# Minibinder design against a PTS system fructose-specific EIIABC component

The target is the PTS system fructose-specific EIIABC component from Planctomycetia, possibly a single domain of it.

Target sequence: MISSTTDDGTPIRCEICSESSLVNVSRPPGDSVCPNCGAFLWVDALVEITQQKSFVPDIRLREIAATVRSDAVREITSRAAAEFDWSIAQQNELSDAILKREELGSTGIGSGFAVPHASVDWLSSCVTVMAFAPNGIDFDSLDGQPVRTVILIASPKSKPGDHLRLLERVSRSLRFLGHTAA

Starting binder sequence: MSKAERRQQLLRDLREARRRLRERGRRDGDVHALELAIYIGIAIPFVEAKNYNEEIVAKRIRDAFAYLARQ

A model of the two together, with the target as the first chain:
């Protein structure tokens, strides 16, 4: 079956109870409720994982030197600004927005990954930057381990649905990859 | 409280925070509440698998409820 999202719904395995079911999804952010346990399903991210699509960042930074969260955010945004020809004002706005968002709760999702993110007015589409931090970054990750791979996401404020969908997709993909790599 | 009891309390709190964050996000169009719900939801499998730092998870729960208290 190339697609099973037609009249009978989308086949989904619940991440909480592991039961598979056919569910009809809501409008963005593409969610539904698991009929077995009532947990919230993020259909679009699960569909992409089951189709074995790989995550491909817009920019891949081979190595960053930072070992502190704020330094990492600023180093990555500086490198991305150079690549995309963002102004210094745009660069600073993005890094400040990301760090302000981090104050509301760390994006260290475990297994060595973090997904710092923010939205700005001057982007027309989401941008993803993958960075490798061989020295490890203290990101207050869920499992208490240092972060060695950072996926920074910058999104347009005008497209909050796209932002949420990308954030869910990346976060689930990284958790899946970390689980299979272990 | 035993280690197992603390873990179950964390799970109850995570699930409640996620529920309230999703409700606020849909009711009010609060994109940030929906973001927090995603990250709260991600923590649940780590706590279920006993692969978590308790102080970090507890802080994320407190931050989520603090956000919910802002009305």
């Amino acid at each position: 079956m190339i697609s099973s999202t037609t009249d009978d719904g989308t086949p989904i395995r619940c991440e909480i109870c592991s039961e598979s079911s056919l569910v009809n999804v809501s409008r963005p952010p593409g969610d539904s409720v698991c009929p077995n346990c009532g947990a919230f399903l993020w259909v679009d991210a699960l569909v992409e994982i089951t189709q074995q699509k790989s995550f491909v960042p817009d920019i891949r930074l081979r190595e960053i030197a930072a070992t502190v969260r704020s330094d990492a955010v600023r180093e990555i945004t500086s490198r991305a600004a150079a690549e995309f020809d963002w102004s210094i004002a745009q660069q600073n706005e993005l890094s400040d927005a990301i760090l302000k968002r981090e104050e509301l709760g760390s994006t260290g999702i475990g297994s060595g990954f973090a997904v710092p993110h923010a939205s700005v007015d001057w982007l027309s589409s989401c941008v993803t930057v993958m960075a490798f931090a061989p020295n490890g970054i203290d990101f207050d990750s869920l499992d208490g381990q240092p972060v060695r791979t950072v996926i920074l996401i910058a999104s347009p404020k005008s497209k909050p649905g796209d932002h949420l969908r990308l954030l869910e997709r990346v976060s689930r993909s990284l958790r899946f990859l970390g689980h299979t790599a272990a | 409280m035993s280690k197992a009891e603390r873990r179950q309390q964390l799970l109850r709190d995570l699930r409640e925070a996620r529920r309230r964050l999703r409700e606020r996000g849909r009711r009010d169009g609060d994109v940030h509440a929906l973001e927090l719900a995603i990250y709260i939801g991600i923590a649940i499998p780590f706590v279920e698998a006993k692969n978590y730092n308790e102080e970090i998870v507890a802080k994320r729960i407190r931050d989520a409820f603090a956000y919910l208290a802002r009305q």

All structures and effects described here come from computation, not from experiment.

## 1. L34G

L34, in the binder's second helix, rests against target L164. Model output for L34G: essentially unaltered binding to the target. The glycine only grazes L164, which suggests that this hydrophobic contact contributes little. The starting design remains the running best.

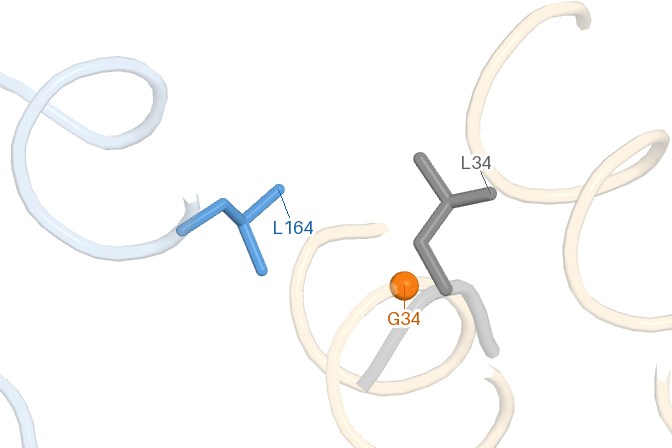
L34G beside target L164, with the old side chain in gray, the new one in orange and target residues in blue. These views use one predicted model apiece and draw its polar contacts as dashes; some don't hold up in repeat predictions, and the text doesn't count them.

## 2. I38E

Binder I38, one turn further along, lies against target L167 and E168. If I38E is introduced, binding is predicted to weaken. The complex cannot be modelled with confidence, so the new contacts are unknown. Plausibly, a carboxylate is a poor neighbour for both the nonpolar L167 and the acidic E168. The edit is dropped.

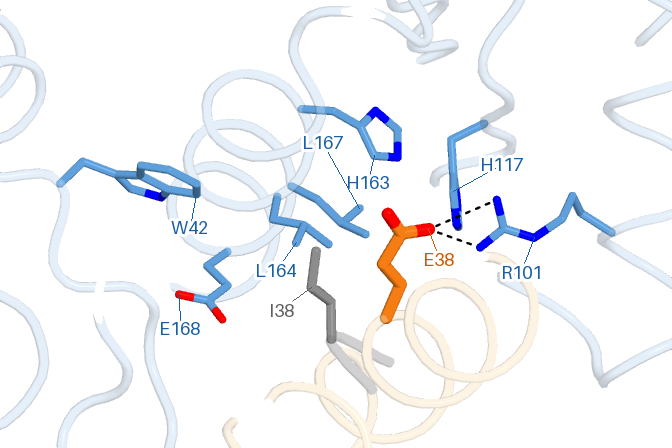
I38E with target residues including H163, L164, L167 and E168.

## 3. F46R

F46, late in binder helix 2, sits against target loop residues I109, G110, L142 and D143. Under F46R, predicted affinity goes up sharply, and this candidate becomes the running best.

The arginine keeps contact with G110 and L142, hydrogen bonds to S111 and the I109 backbone, and forms a salt bridge with D143. The likely advantage is that it satisfies polar groups that a phenyl ring can only cover. Elsewhere, binder L36 and Y67 settle against target L104, and binder R60 gains a hydrogen bond to the backbone of target S106.

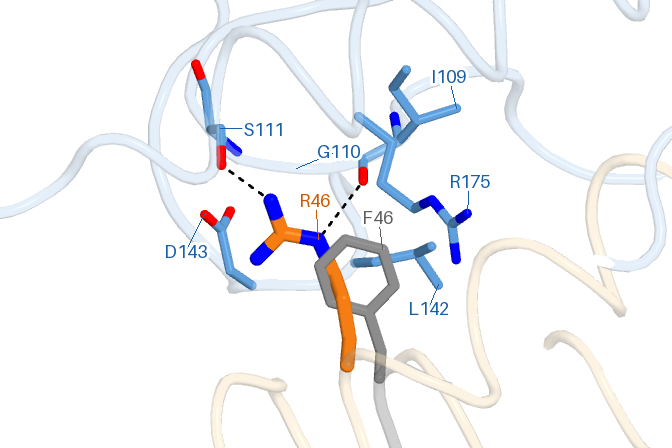
F46R with target I109, G110, S111, L142 and D143.

## 4. Y67H

Y67, in binder helix 3, leans on target L104. Model output for Y67H: severely impaired binding. The histidine makes no lasting contact with the target, and binder L36 also loses L104. The smaller, more polar ring probably cannot sustain the hydrophobic cluster around that leucine. Y67 stays.

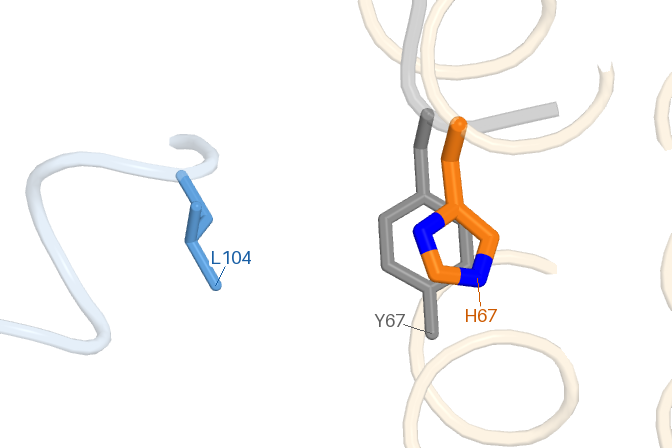
Y67H beside target L104.

## 5. L34R

In the running best, binder L34 contacts target P29 and F40 as well as L164. With L34R in the binder, binding is expected to weaken. The arginine forms a salt bridge with target D31 and still meets L164, but leaves P29 and F40. Since glycine was tolerated, the cost may lie more in fitting a long, charged side chain beside nonpolar surface than in losing leucine. The edit is not kept.

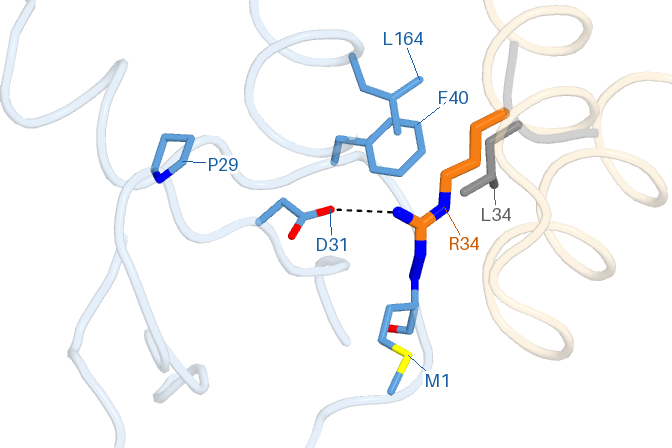
L34R with target P29, D31, F40 and L164.

## 6. I38Y, G41E and P45Y

All three edits fall in binder helix 2. I38 contacts target F40, L167 and E168, G41 has no stable contact, and P45 just brushes target R175. Under these edits, computed affinity goes down steeply, and the running best is unchanged.

Y38 retains only E168, E41 finds no partner, and Y45 contacts and hydrogen bonds to target H179. Binder I42 picks up target L142. Losing the hydrophobic contacts at position 38 would fit the I38E result, but the drop cannot be assigned to any one edit.

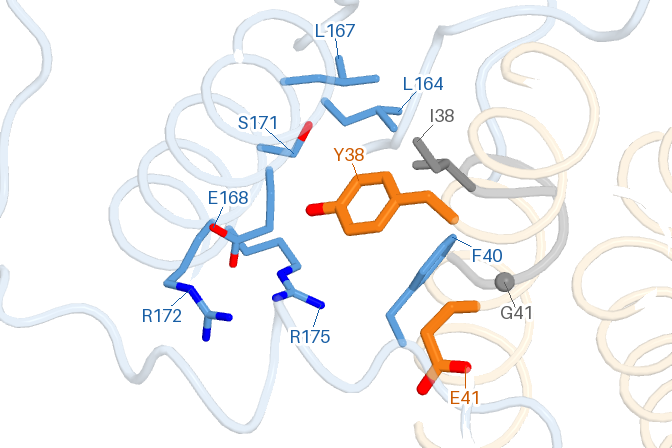
I38Y and G41E with target residues including F40, L167, E168 and R175.

## 7. P45R

Binder P45, with its marginal contact to target R175, now changes alone. Model output for P45R: improved binding. This candidate becomes the running best.

R45 lies against R175, which brings two positive charges close together. Arginines can stack, and replacing a proline may help the helix, but the contacts give no clear explanation for the gain.

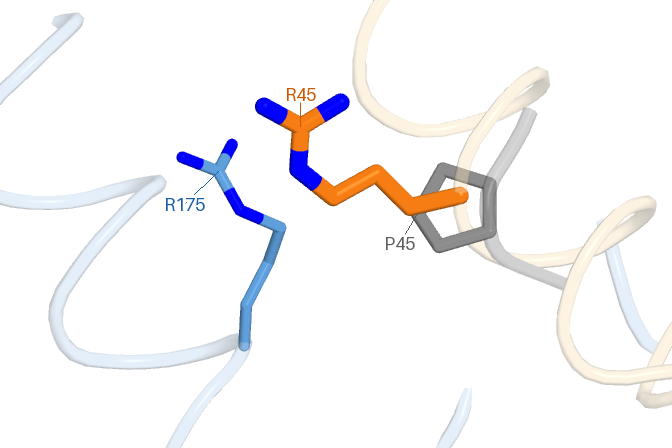
P45R beside target R175.

## 8. N53Y

N53, in the loop between binder helices 2 and 3, makes a backbone-to-backbone hydrogen bond with target L142 and touches D143. If N53Y is introduced, binding is predicted to weaken greatly, so N53 is retained.

The tyrosine preserves both interactions and adds target G144, while binder E35 trades close packing with target H117 for a hydrogen bond. These changes do not account for so large a loss. Asparagine may suit the shape of the loop better than a bulky ring does.

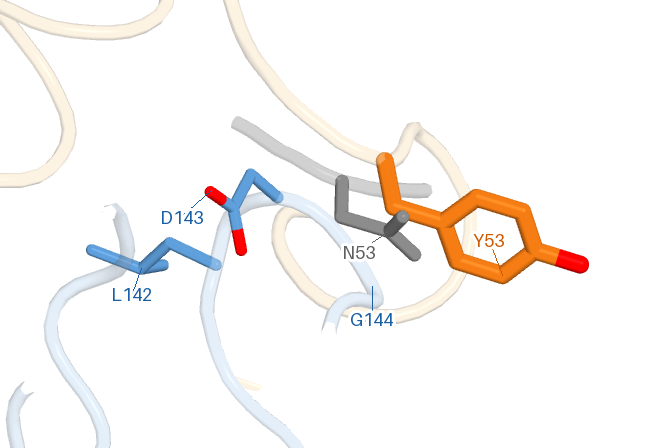
N53Y with target L142, D143 and G144.

## 9. I56R

I56, in binder helix 3, rests against target D140 and S141. Under I56R, predicted affinity holds steady, and the edit is not carried forward.

The arginine keeps both contacts, reaches L142 and forms a salt bridge with D140. Binder R60 also pairs with D140, while binder N53 and D63 meet target G144 and G105, respectively. The extra contacts bring no clear benefit, perhaps because water competes for this polar surface.

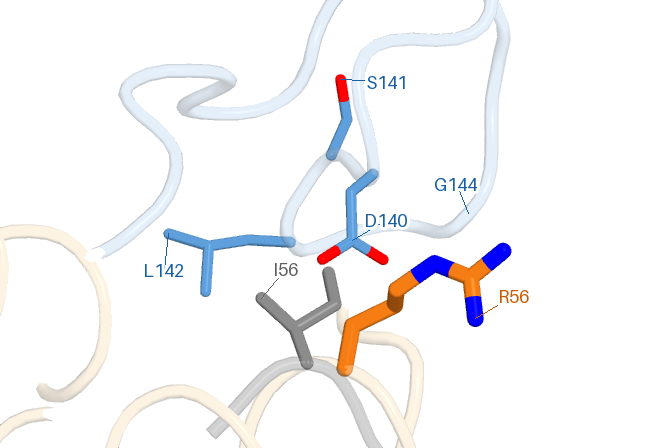
I56R with target D140, S141, L142 and G144.

## 10. N51Q

Binder loop residue N51 has only a glancing contact with target D143. Model output for N51Q: practically unaltered binding. The longer amide is just as peripheral, which probably explains the lack of effect. The running best stands.

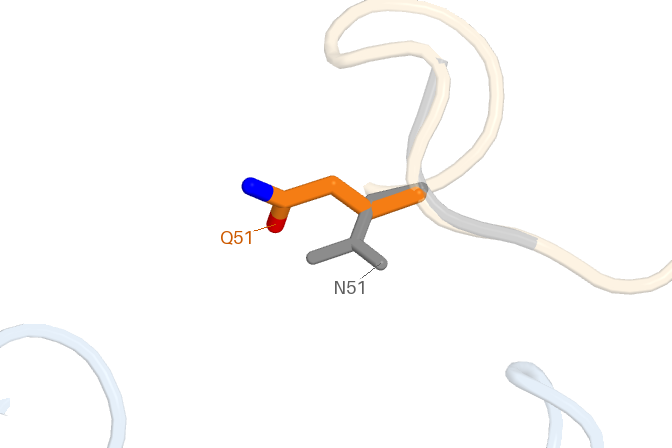
N51Q with the old binder overlaid on the new pose and no target residue near enough to draw.

## 11. A43V

A43, in binder helix 2, sits against target L142. With A43V introduced, modelled binding weakens drastically, and the alanine is kept.

Valine still meets L142, and binder R60 gains a salt bridge with target D140. However, three other binder contacts disappear: L36 with target L104, I56 with D140, and the R60 hydrogen bond to the S106 backbone. Such scattered losses suggest that the branched side chain is too large for a tight spot and shifts the binder.

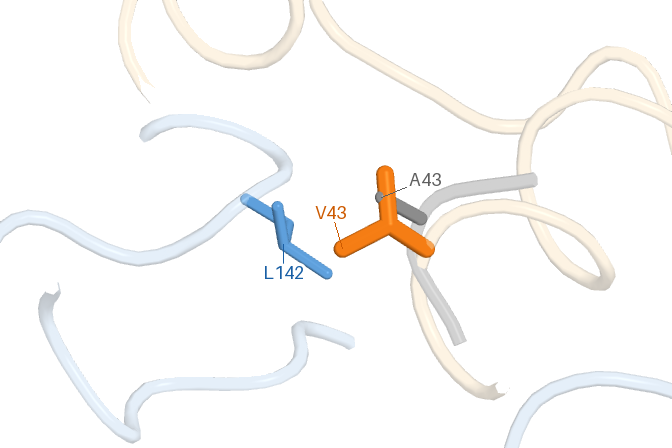
A43V beside target L142.

## 12. I56S

Binder I56, which contacts target D140 and S141, is this time replaced by a small polar residue. Under I56S, computed affinity stays level, so the running best keeps I56.

The serine hydrogen bonds to D140 and the S141 backbone and touches L142. As with I56R, binder N53 reaches target G144 and binder R60 pairs with D140. Isoleucine, arginine and serine all fare alike, so this position appears permissive.

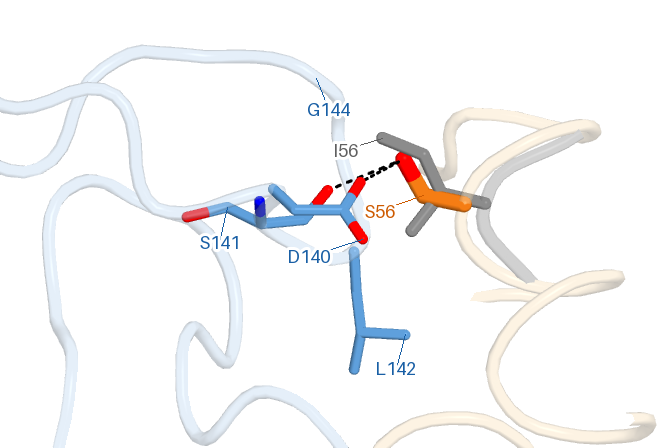
I56S with target D140, S141, L142 and G144.

## 13. E35D, K59G and R60L

E35, in binder helix 2, forms a salt bridge with target R101, hydrogen bonds to H163 and lies against H117, H163 and L167. In binder helix 3, K59 has no stable contact, while R60 rests on target S106 and L142 and hydrogen bonds to the backbones of S106, G108 and D140. Model output for the three edits: heavily impaired binding. None is adopted.

The shorter D35 keeps R101 and hydrogen bonds to H117, but no longer reaches H163 or L167. G59 contacts nothing, and L60 only skims target L104, G105 and L142. Binder N53 gains target G144. Losing R60's hydrogen bonds is a plausible cause, though the shorter acid or a helix-loosening glycine could also contribute.

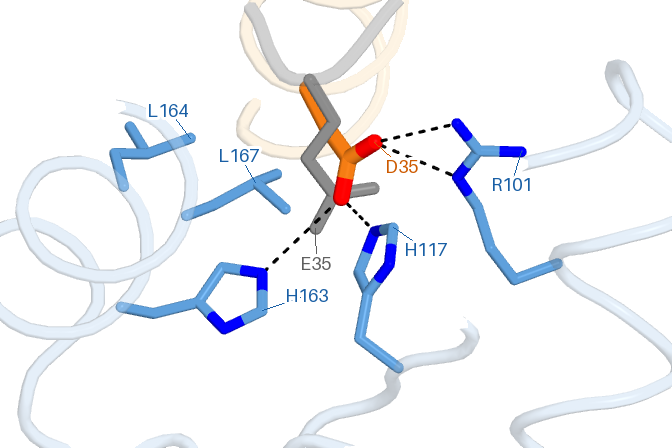
E35D with target R101, H117, H163, L164 and L167.

## 14. Y39F, E48R and D63Q

Y39, in binder helix 2, nestles among target T107, I109, H117 and L167 and hydrogen bonds to the V115 backbone. Binder E48 has no persistent contact, and binder D63, in helix 3, grazes target L104 and G105. If these edits are introduced, binding is predicted to improve. The candidate becomes the running best.

F39 keeps the same packing without the hydrogen bond, R48 has no partner, and Q63 lies against L104. Binder E35 gains a hydrogen bond to target H117 and binder K59 a salt bridge with D140, while binder R60 loses its bond to G108. Removing two acids may suit a target with acidic loop residues, but no single edit can be credited.

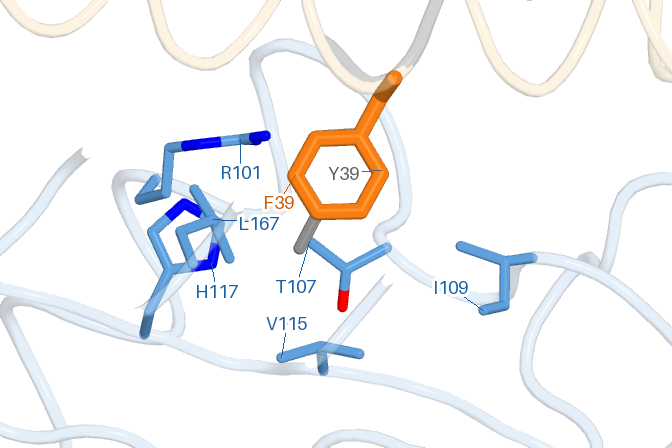
Y39F with target T107, I109, V115, H117 and L167, and the old binder overlaid on the new pose.

## 15. R45E, N51D and Q63D

Binder R45 lies against target R175, N51 brushes target D143, and Q63 contacts target L104. Under these edits, predicted affinity is about the same, and the running best is unchanged.

E45 forms a salt bridge with R175, D51 brings its negative charge near D143, and D63 only grazes L104 and G105. Binder R60 regains the target G108 backbone, while binder K59 loses D140. Gains and losses may cancel, or these positions may simply care little about charge.

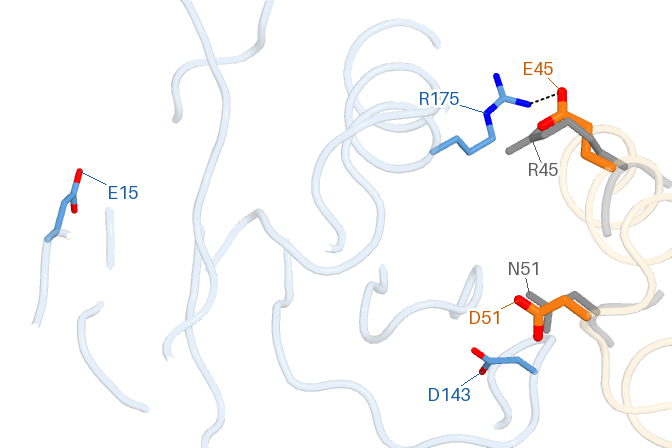
R45E and N51D with target E15, D143 and R175.

## 16. L34V, F39I and K59R

Binder L34 touches target L164, F39 sits among target T107, I109, H117 and L167, and K59 pairs with target D140. Model output for this set: little change in binding. The edits are set aside.

V34 and R59 preserve their predecessors' interactions. I39 makes only faint contacts with target R101, S106, I109, V115 and L142. The ring at position 39 therefore seems dispensable, at least alongside these other edits.

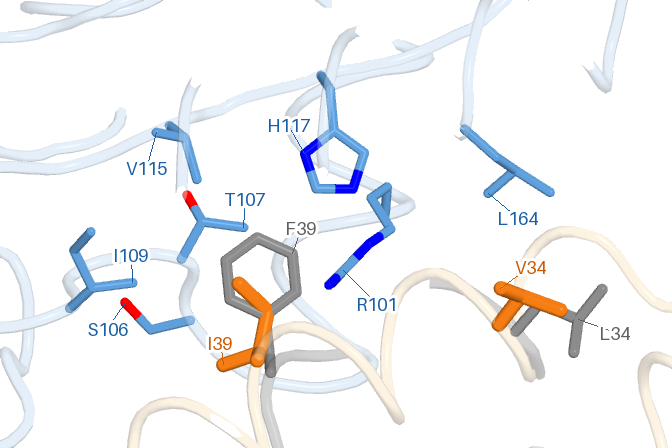
F39I and L34V with target residues including T107, I109, H117 and L164.

## 17. R48K

Binder R48, near the end of helix 2, has no stable target contact. If R48K is introduced, binding is expected to stay about the same. The lysine also finds no partner and carries the same charge, so there is probably little for the target to sense. R48 remains in the running best.

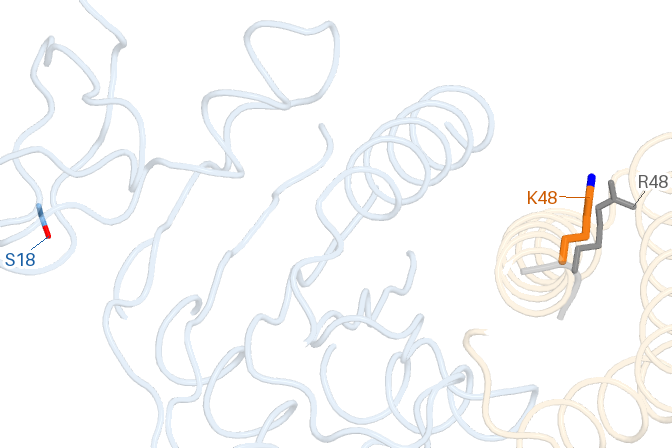
R48K with target S18.

## 18. G41D, R45P and R70Y

Binder G41 has no lasting contact, R45 lies against target R175, and R70, near the binder's C-terminus, brushes target L104. Under these edits, computed affinity holds steady, and they are not carried forward.

D41 just reaches target G38, P45 and Y70 have no stable contacts, and binder F39 gains target V115. Proline returns without a clear penalty, so the earlier benefit of P45R may depend on context or be offset here by the other edits.

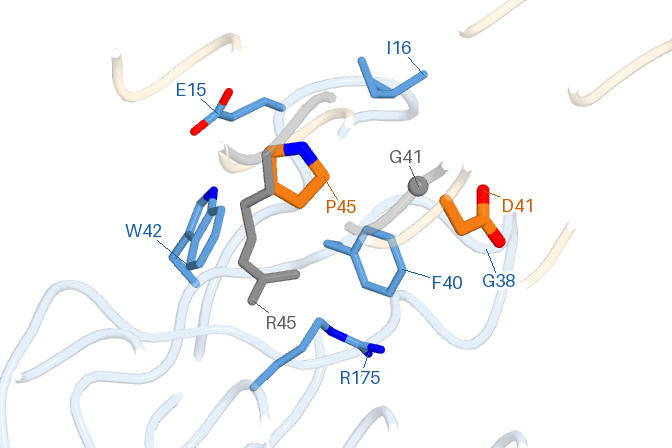
R45P and G41D with target residues including G38, F40 and R175.

## The best design and what the target wants

The overall best is candidate 14, which carries Y39F, P45R, F46R, E48R and D63Q. It is predicted to bind far better than the starting design, and its interface is modelled with confidence.

Final binder sequence: MSKAERRQQLLRDLREARRRLRERGRRDGDVHALELAIFIGIAIRRVRAKNYNEEIVAKRIRQAFAYLARQ

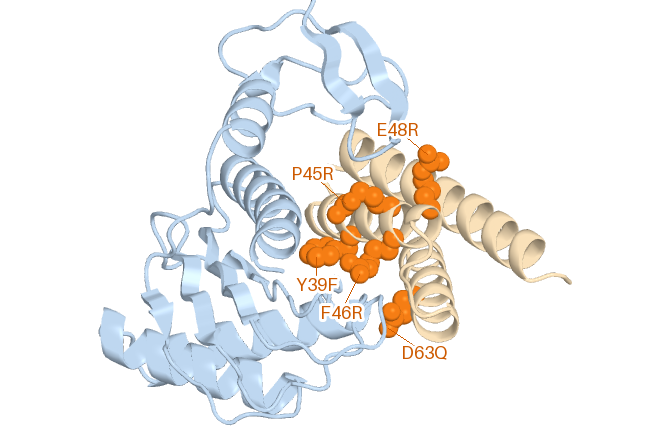
The final complex, with the target in pale blue, the binder in pale orange and side chains that differ from the start as orange spheres.

The predictions favor a binder that covers the target's exposed leucines and supplies polar partners to its loops. The clearest gain comes from arginine at binder position 46, which engages target S111, D143 and the I109 backbone. Binder Y67, together with L36, covers target L104. Position 38 appears to need a hydrophobic side chain such as isoleucine against target L167, position 43 a small one against L142, and position 53 is better left as asparagine.

Binder E35, facing target R101, H117 and H163, and binder R60, bonding to the target's loop backbone, also look worth keeping, although they were only changed together. Position 39 accepts several largely nonpolar side chains. Positions 48, 51 and 56 tolerate the substitutions tried, and position 45 shows no clear charge preference.

The predictions argue against arginine at binder position 34, an acid at 38, added bulk at 43 or 53, and histidine at 67. An extra salt bridge is not enough on its own, as L34R and I56R both add one without improving predicted binding.